User: The target is a stress-response A/B barrel domain-containing protein from Bacillota.

Target sequence: MKHIVLIKLKERTEENQSAVAGILKKMNVLTIPYVHSFYVGEDFLNSDRSYDVLLEVDLDKNDLEKYASNPFHLMIKKEFAPYMDHSVTIDVD

Starting nanobody, numbered sequentially: QVQLVESGGGLVQAGGSLRLSCAASGSISKTYITGWYRQAPGKQRELVAAISYRGFTAYADSVKGRFTLSRDNAKNTVYLQMNSLKPEDTAVYYCNVFSDGTYWGQGTQVTVSS

Co-folded model of the target and the binder:
Amino acid sequence: MKHIVLIKLKERTEENQSAVAGILKKMNVLTIPYVHSFYVGEDFLNSDRSYDVLLEVDLDKNDLEKYASNPFHLMIKKEFAPYMDHSVTIDVD
Amino acid sequence: QVQLVESGGGLVQAGGSLRLSCAASGSISKTYITGWYRQAPGKQRELVAAISYRGFTAYADSVKGRFTLSRDNAKNTVYLQMNSLKPEDTAVYYCNVFSDGTYWGQGTQVTVSS
């Protein structure tokens, strides 16, 4: 399954996008080994409807709860929280 | 380039304590995460404890309440205080930095005898 997060920043700058993307990229198979892949993207369009940073997590549906409570994942969320205005998610097969 | 120097491993009896140190030198980004991993023979390397640039911590469930990670930013050094050690804590402990790349120390052996 894919767990997809779109992050809207309090202040959209290249520096802030890069900082959040850099923090998110610390999540990988070395840090969270049961995840199949992580993808992090920085938005380039910056339209009125754009979000600012994308996280896509590919994992087994049975691991989703373990991922949600993973201590490294939770530390990552705290680390970028000062940059974040809000986020939205979608979970798909 | 980041270089890591680990110290503080050794042999200890169950219930004992050790303090691991990891000194980092070189260029480190403000998005870095640093901490400790361990690998026992025949097992995968696993997270023990990590600390983010802003100071948030993560601990493996197996060490929570027994191990404490701390950081001295002036010395670019992280410490792992390991209390109430158990034989299952026996492993090679690796210091790690995730920065603009991934960097590992050479490892230090911790052996806990019963």

Reply: All structures and outcomes here are computed predictions about the interface, not measurements.

User: In the binder's CDR2, Ile51 grazes target Met75, while Ser52 packs against Met75 and hydrogen-bonds to target Glu79. Does binding survive p.Ile51Thr/p.Ser52Asn intact?

Reply: No, predicted binding weakens sharply, and no reliable pose emerges. Asparagine may fit poorly beside Glu79, or losing isoleucine may unsettle the loop.

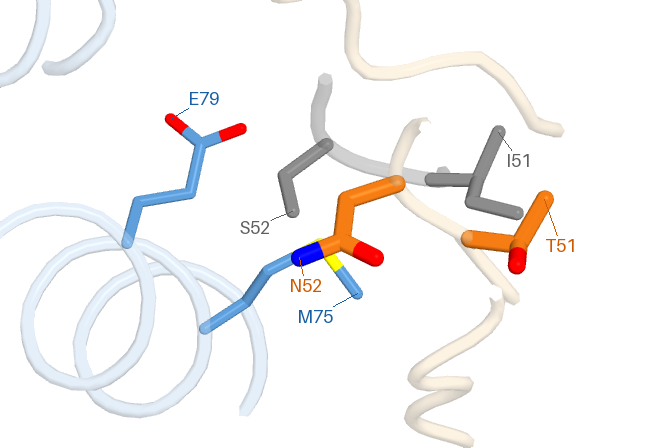
Binder p.Ile51Thr/p.Ser52Asn near target Met75 and Glu79, with old side chains gray, new ones orange and target residues blue. These views use one predicted model apiece and draw its polar contacts as dashes; the text follows the consensus of the predictions, so the two can differ.

User: What happens with p.Ser52Thr/p.Ala58Met? Ser52 has those same contacts, and Ala58, also in CDR2, rests on target Pro71 and Met75.

Reply: Predicted binding improves greatly, making this the parent. Thr52 retains serine's contacts, and Met58 additionally reaches target Phe72. Threonine adds a methyl while keeping the hydroxyl, and methionine plausibly covers more hydrophobic surface. Either could drive the gain.

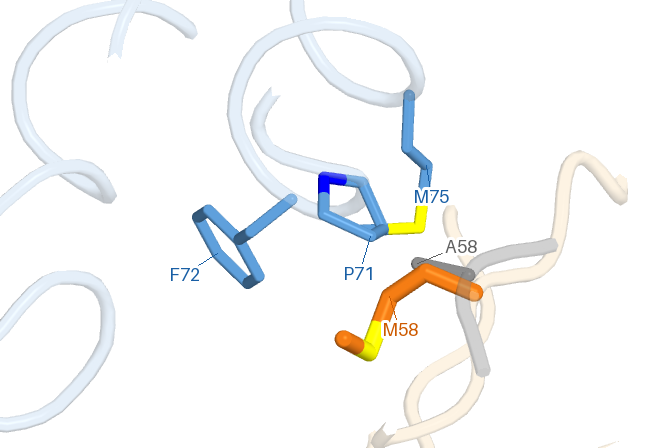
Binder p.Ala58Met with target Pro71, Phe72 and Met75.

User: CDR2's Ala50 packs against target Phe72 and Met75. Is p.Ala50Gly an improvement or a regression?

Reply: A predicted regression. Gly50 loses Phe72 and only brushes Met75, suggesting that alanine's methyl fills a useful space.

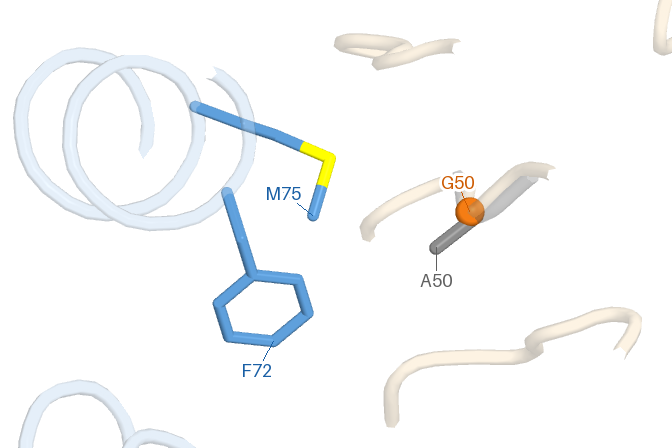
Binder p.Ala50Gly with target Phe72 and Met75.

User: In CDR2, Arg54 hydrogen-bonds with target Glu79 and packs against it and Pro82, while Tyr59 skims target Pro71. Does p.Arg54Tyr/p.Tyr59Leu outperform the parent?

Reply: No, it is predicted to underperform badly, with no dependable pose. Tyrosine lacks arginine's charge and flexibility beside the acidic Glu79, though the change at 59 may also matter.

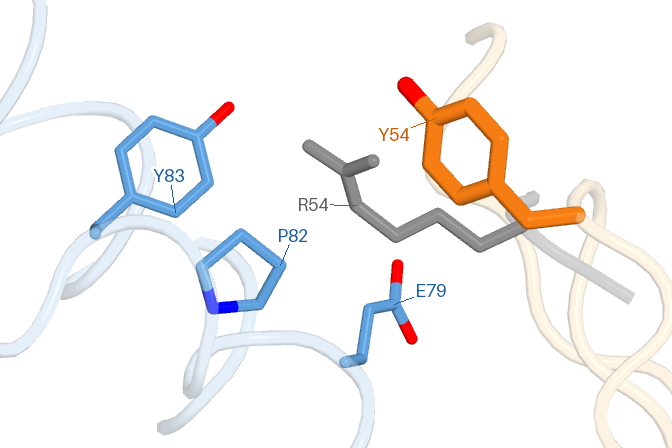
Binder p.Arg54Tyr with target Glu79, Pro82 and Tyr83.

User: CDR2's Phe56 lies against target Lys78 and Glu79. Gain, loss or no change from p.Phe56Leu?

Reply: A predicted loss. Leu56 touches the same residues, and binder Arg54 even gains a hydrogen bond to the Lys78 backbone. A flat ring probably covers those long side chains better.

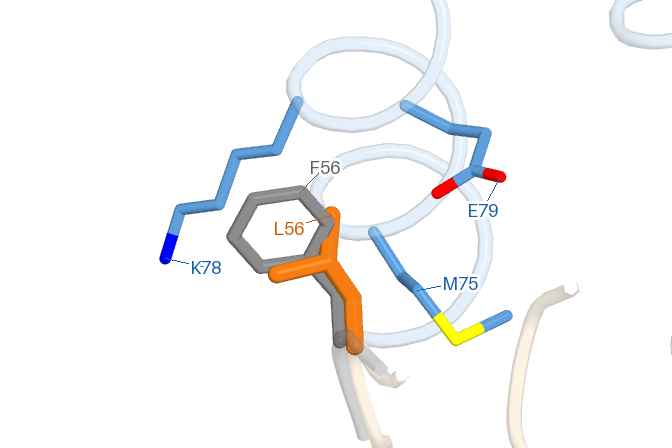
Binder p.Phe56Leu with target Met75, Lys78 and Glu79.

User: Does binding survive p.Phe56Leu/p.Met58Val? Besides that ring, it replaces the methionine spanning target Pro71, Phe72 and Met75.

Reply: No, computed binding falls steeply and the pose becomes uncertain. Leu56 alone costs less, so the short, branched valine probably adds to the damage.

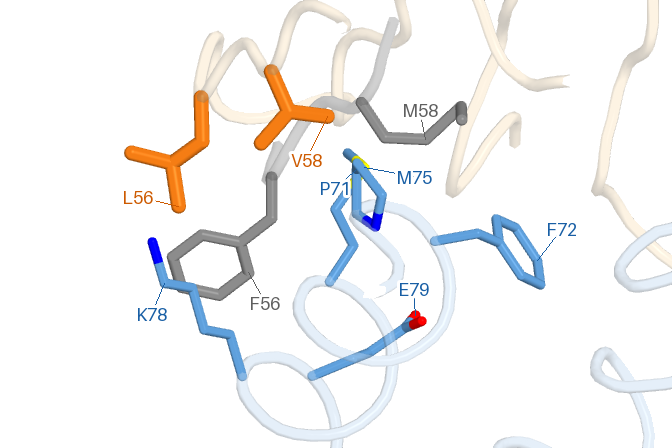
Binder p.Phe56Leu/p.Met58Val with target Pro71, Phe72, Met75, Lys78 and Glu79.

User: Arg54 engages target Glu79 and Pro82, and CDR3's Phe98 packs against target Lys26 and Thr31. What happens with p.Arg54Phe/p.Phe98Arg?

Reply: Predicted binding gets much weaker, without a trustworthy pose. Phenylalanine cannot make arginine's side-chain hydrogen bonds, and Arg98 would put positive charge near Lys26. Both could contribute.

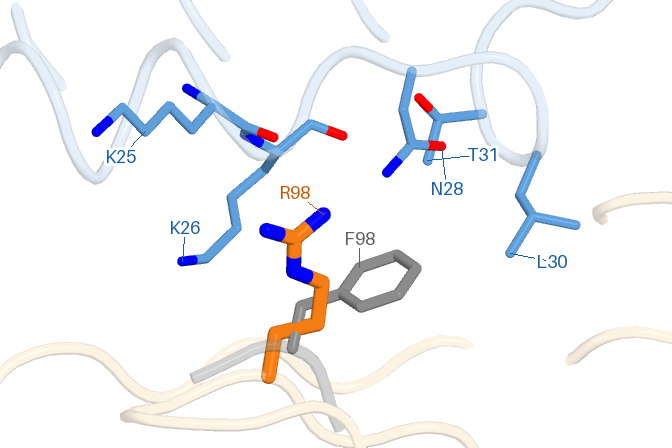
Binder p.Phe98Arg, overlaid on the parent's pose, with target Lys25, Lys26, Asn28, Leu30 and Thr31.

User: CDR1's Lys30 has no consistent target contact, and Phe98 still meets target Lys26 and Thr31. Is p.Lys30Arg/p.Phe98Leu an improvement or a regression?

Reply: A predicted improvement, and the new parent. Arg30 forms a salt bridge with target Glu15, Leu98 keeps Lys26, and binder framework Trp104 now packs against target Leu30. Arginine's reach may help, as may the smaller leucine letting the framework approach; their effects aren't separated.

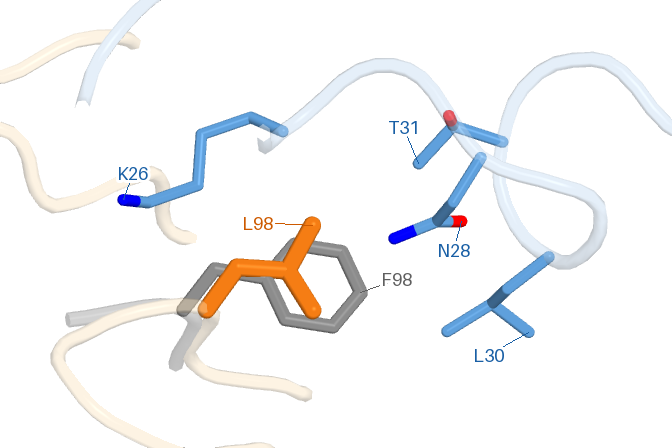
Binder p.Phe98Leu with target Lys26, Asn28, Leu30 and Thr31.

User: CDR3's Ser99 makes a backbone hydrogen bond to target Lys26. Does p.Ser99Asp outperform the parent?

Reply: No, they are predicted to perform alike, so serine stays. Asp99 only grazes Lys26; perhaps charge attraction offsets the lost bond.

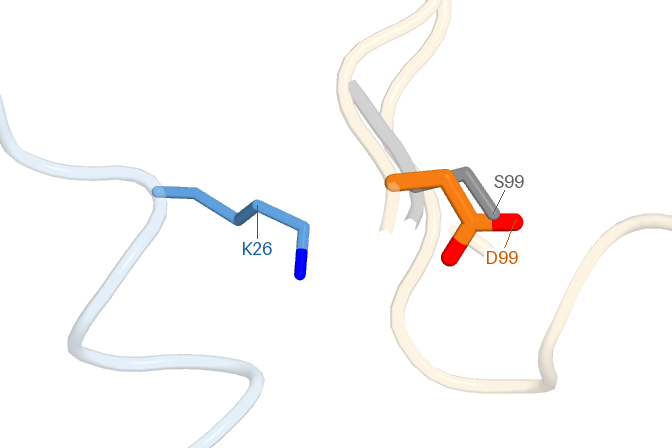
Binder p.Ser99Asp with target Lys26.

User: Ile51 brushes target Met75, and CDR3's Asn96 brushes target Leu30. Gain, loss or no change from p.Ile51Tyr/p.Asn96Ile?

Reply: A large predicted loss, with no reliable pose. Such faint contacts don't explain it, though these residues may support the binder's own shape.

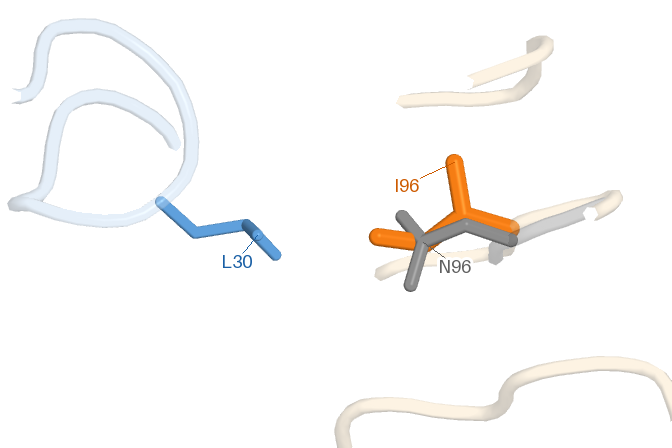
Binder p.Asn96Ile, overlaid on the parent's pose, with target Leu30.

User: CDR2's Tyr53 makes only light contact with target Glu79 in this parent. Does binding survive p.Tyr53His?

Reply: Yes, predicted binding is about the same, and the parent stands. His53 touches Glu79 just as lightly, so tyrosine itself seems inessential.

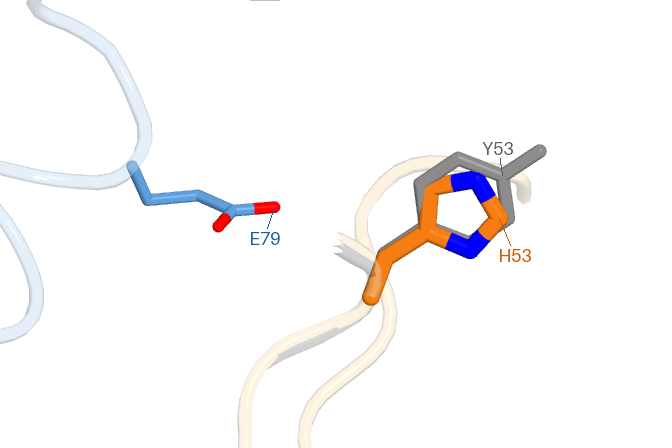
Binder p.Tyr53His with target Glu79.

User: CDR1's Tyr32 skims target Lys26. What happens with p.Tyr32Gly?

Reply: Predicted binding improves, and this becomes the parent. Gly32 also just skims Lys26, so its contacts offer no explanation. Glycine might let the loop settle more comfortably.

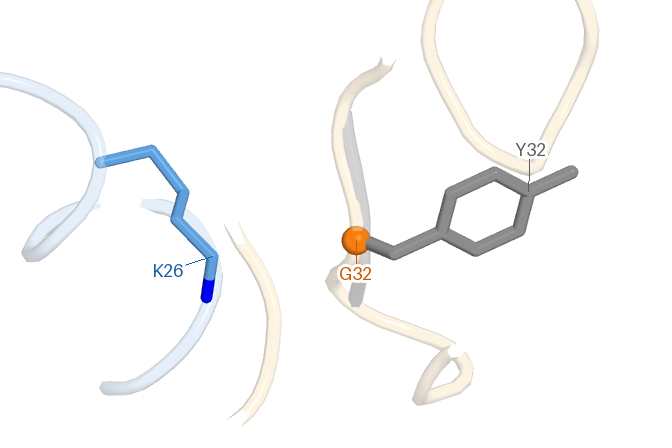
Binder p.Tyr32Gly with target Lys26.

User: Tyr53 now has a backbone hydrogen bond to target Glu79, and Phe56 covers Lys78 and Glu79. Is p.Tyr53Gly/p.Phe56Ile an improvement or a regression?

Reply: A predicted regression. Gly53 loses that bond, and Ile56 contacts target Met75 and Lys78 but leaves Glu79. Binder Arg54 also loses hydrogen bonds to the Glu79 backbone and target Tyr83. Added flexibility, the missing ring or both may displace the loop.

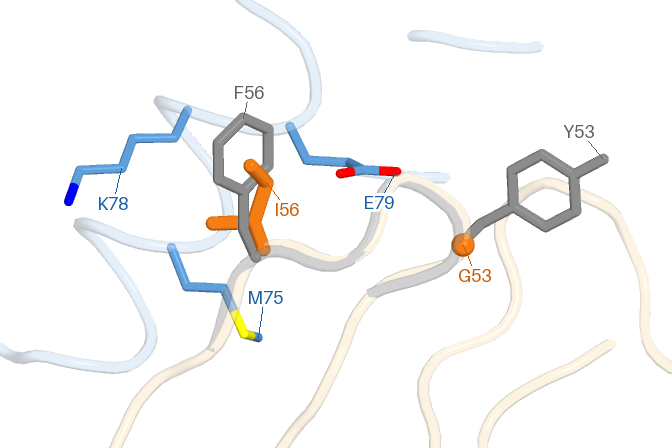
Binder p.Tyr53Gly/p.Phe56Ile with target Met75, Lys78 and Glu79.

User: With Tyr53 bonded to target Glu79 and Leu98 resting on target Lys26, does p.Tyr53Phe/p.Leu98Tyr outperform the parent?

Reply: No, it is predicted to underperform. Tyr98 keeps Lys26 and adds hydrogen bonds to target Asn28 and the Lys25 backbone. However, Phe53 loses its bond to Glu79, binder Ala50 leaves Phe72, and binder Arg54 loses its bond to Tyr83. The bulkier residue at 98 may shift the binder at CDR2's expense, although Phe53 could also be responsible.

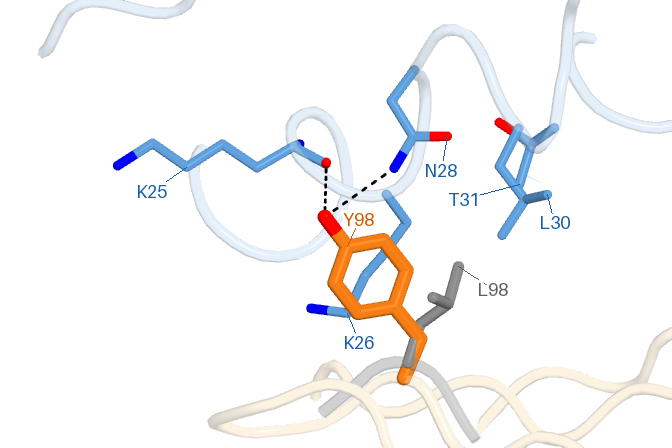
Binder p.Leu98Tyr with target Lys25, Lys26, Asn28, Leu30 and Thr31.

User: CDR1's Ile33 packs against target Lys26, Phe72 and Met75, and Tyr53 retains its Glu79 bond. Gain, loss or no change from p.Ile33Pro/p.Tyr53Asn?

Reply: A large predicted loss, with the pose unresolved. Proline could distort the backbone at a central contact, but Asn53 may share the blame.

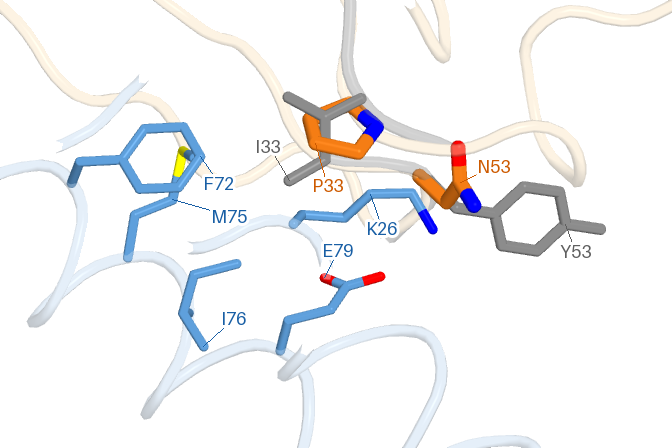
Binder p.Ile33Pro/p.Tyr53Asn, overlaid on the parent's pose, with target Lys26, Phe72, Met75, Ile76 and Glu79.

User: The binder's Thr31, in CDR1, packs against target Ala19, Gly22 and Ile23 and hydrogen-bonds to Lys26. Ile33 meets Lys26, Phe72 and Met75. Does binding survive p.Thr31Asp/p.Ile33Met intact?

Reply: No, predicted binding weakens. Asp31 gains a salt bridge to Lys26 but loses Ala19, while Met33 keeps isoleucine's partners. Placing charge against a nonpolar patch may cost more than the bridge returns, or methionine may fit less snugly.

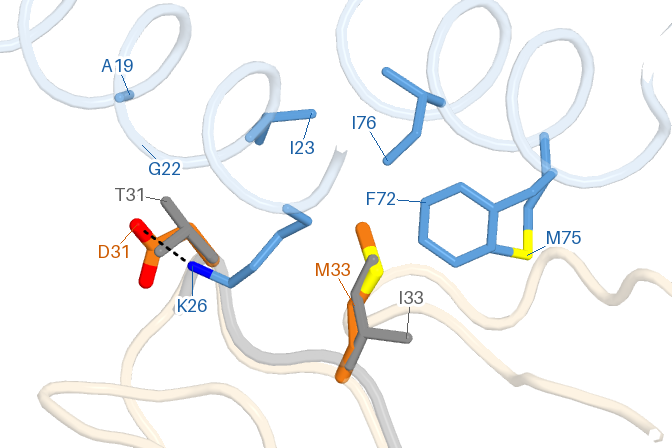
Binder p.Thr31Asp/p.Ile33Met with target Ala19, Gly22, Ile23, Lys26, Phe72, Met75 and Ile76.

User: Which design comes out best, and what does this target want?

Reply: The best carries p.Lys30Arg/p.Tyr32Gly/p.Ser52Thr/p.Ala58Met/p.Phe98Leu. It is predicted to bind far better than the starting nanobody, with a confidently modelled interface.

Final sequence: QVQLVESGGGLVQAGGSLRLSCAASGSISRTGITGWYRQAPGKQRELVAAITYRGFTMYADSVKGRFTLSRDNAKNTVYLQMNSLKPEDTAVYYCNVLSDGTYWGQGTQVTVSS

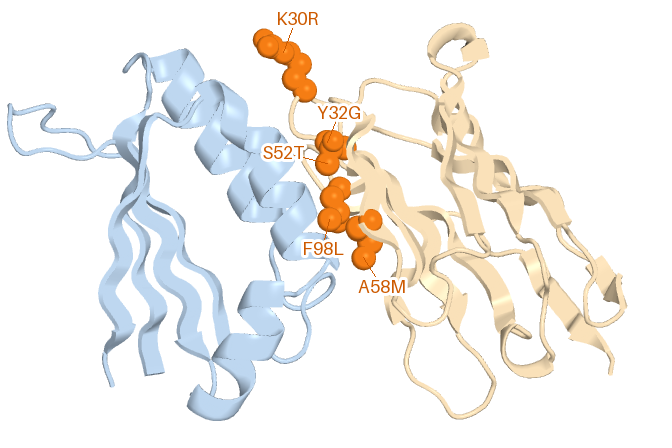
The final complex, with the target pale blue, the binder pale orange and changed side chains as orange spheres.

The predictions favor hydrophobic cover over the target's helical Pro71, Phe72 and Met75, supplied by binder Ile33, Leu47, Ala50 and Met58. Around target Lys78, Glu79, Pro82 and Tyr83, they favor a small hydroxyl side chain at binder position 52, arginine at 54 and an aromatic ring at 56.

Along the target helix running through Glu15 and Lys26, the favored design pairs binder Arg30 with Glu15 and uses Thr31 for both packing and hydrogen bonding. Glycine is preferred to tyrosine at binder position 32. Binder Leu98 rests on Lys26, while framework Tyr37 and Trp104 cover target Leu30.

The predictions argue against glycine at binder position 50 and against trading away the ring at 56. Aromatics at 54, valine at 58, proline at 33 and replacements for Ile51 also look risky, though they appear only in paired changes. Avoid chasing a new hydrogen bond or salt bridge at the cost of existing packing.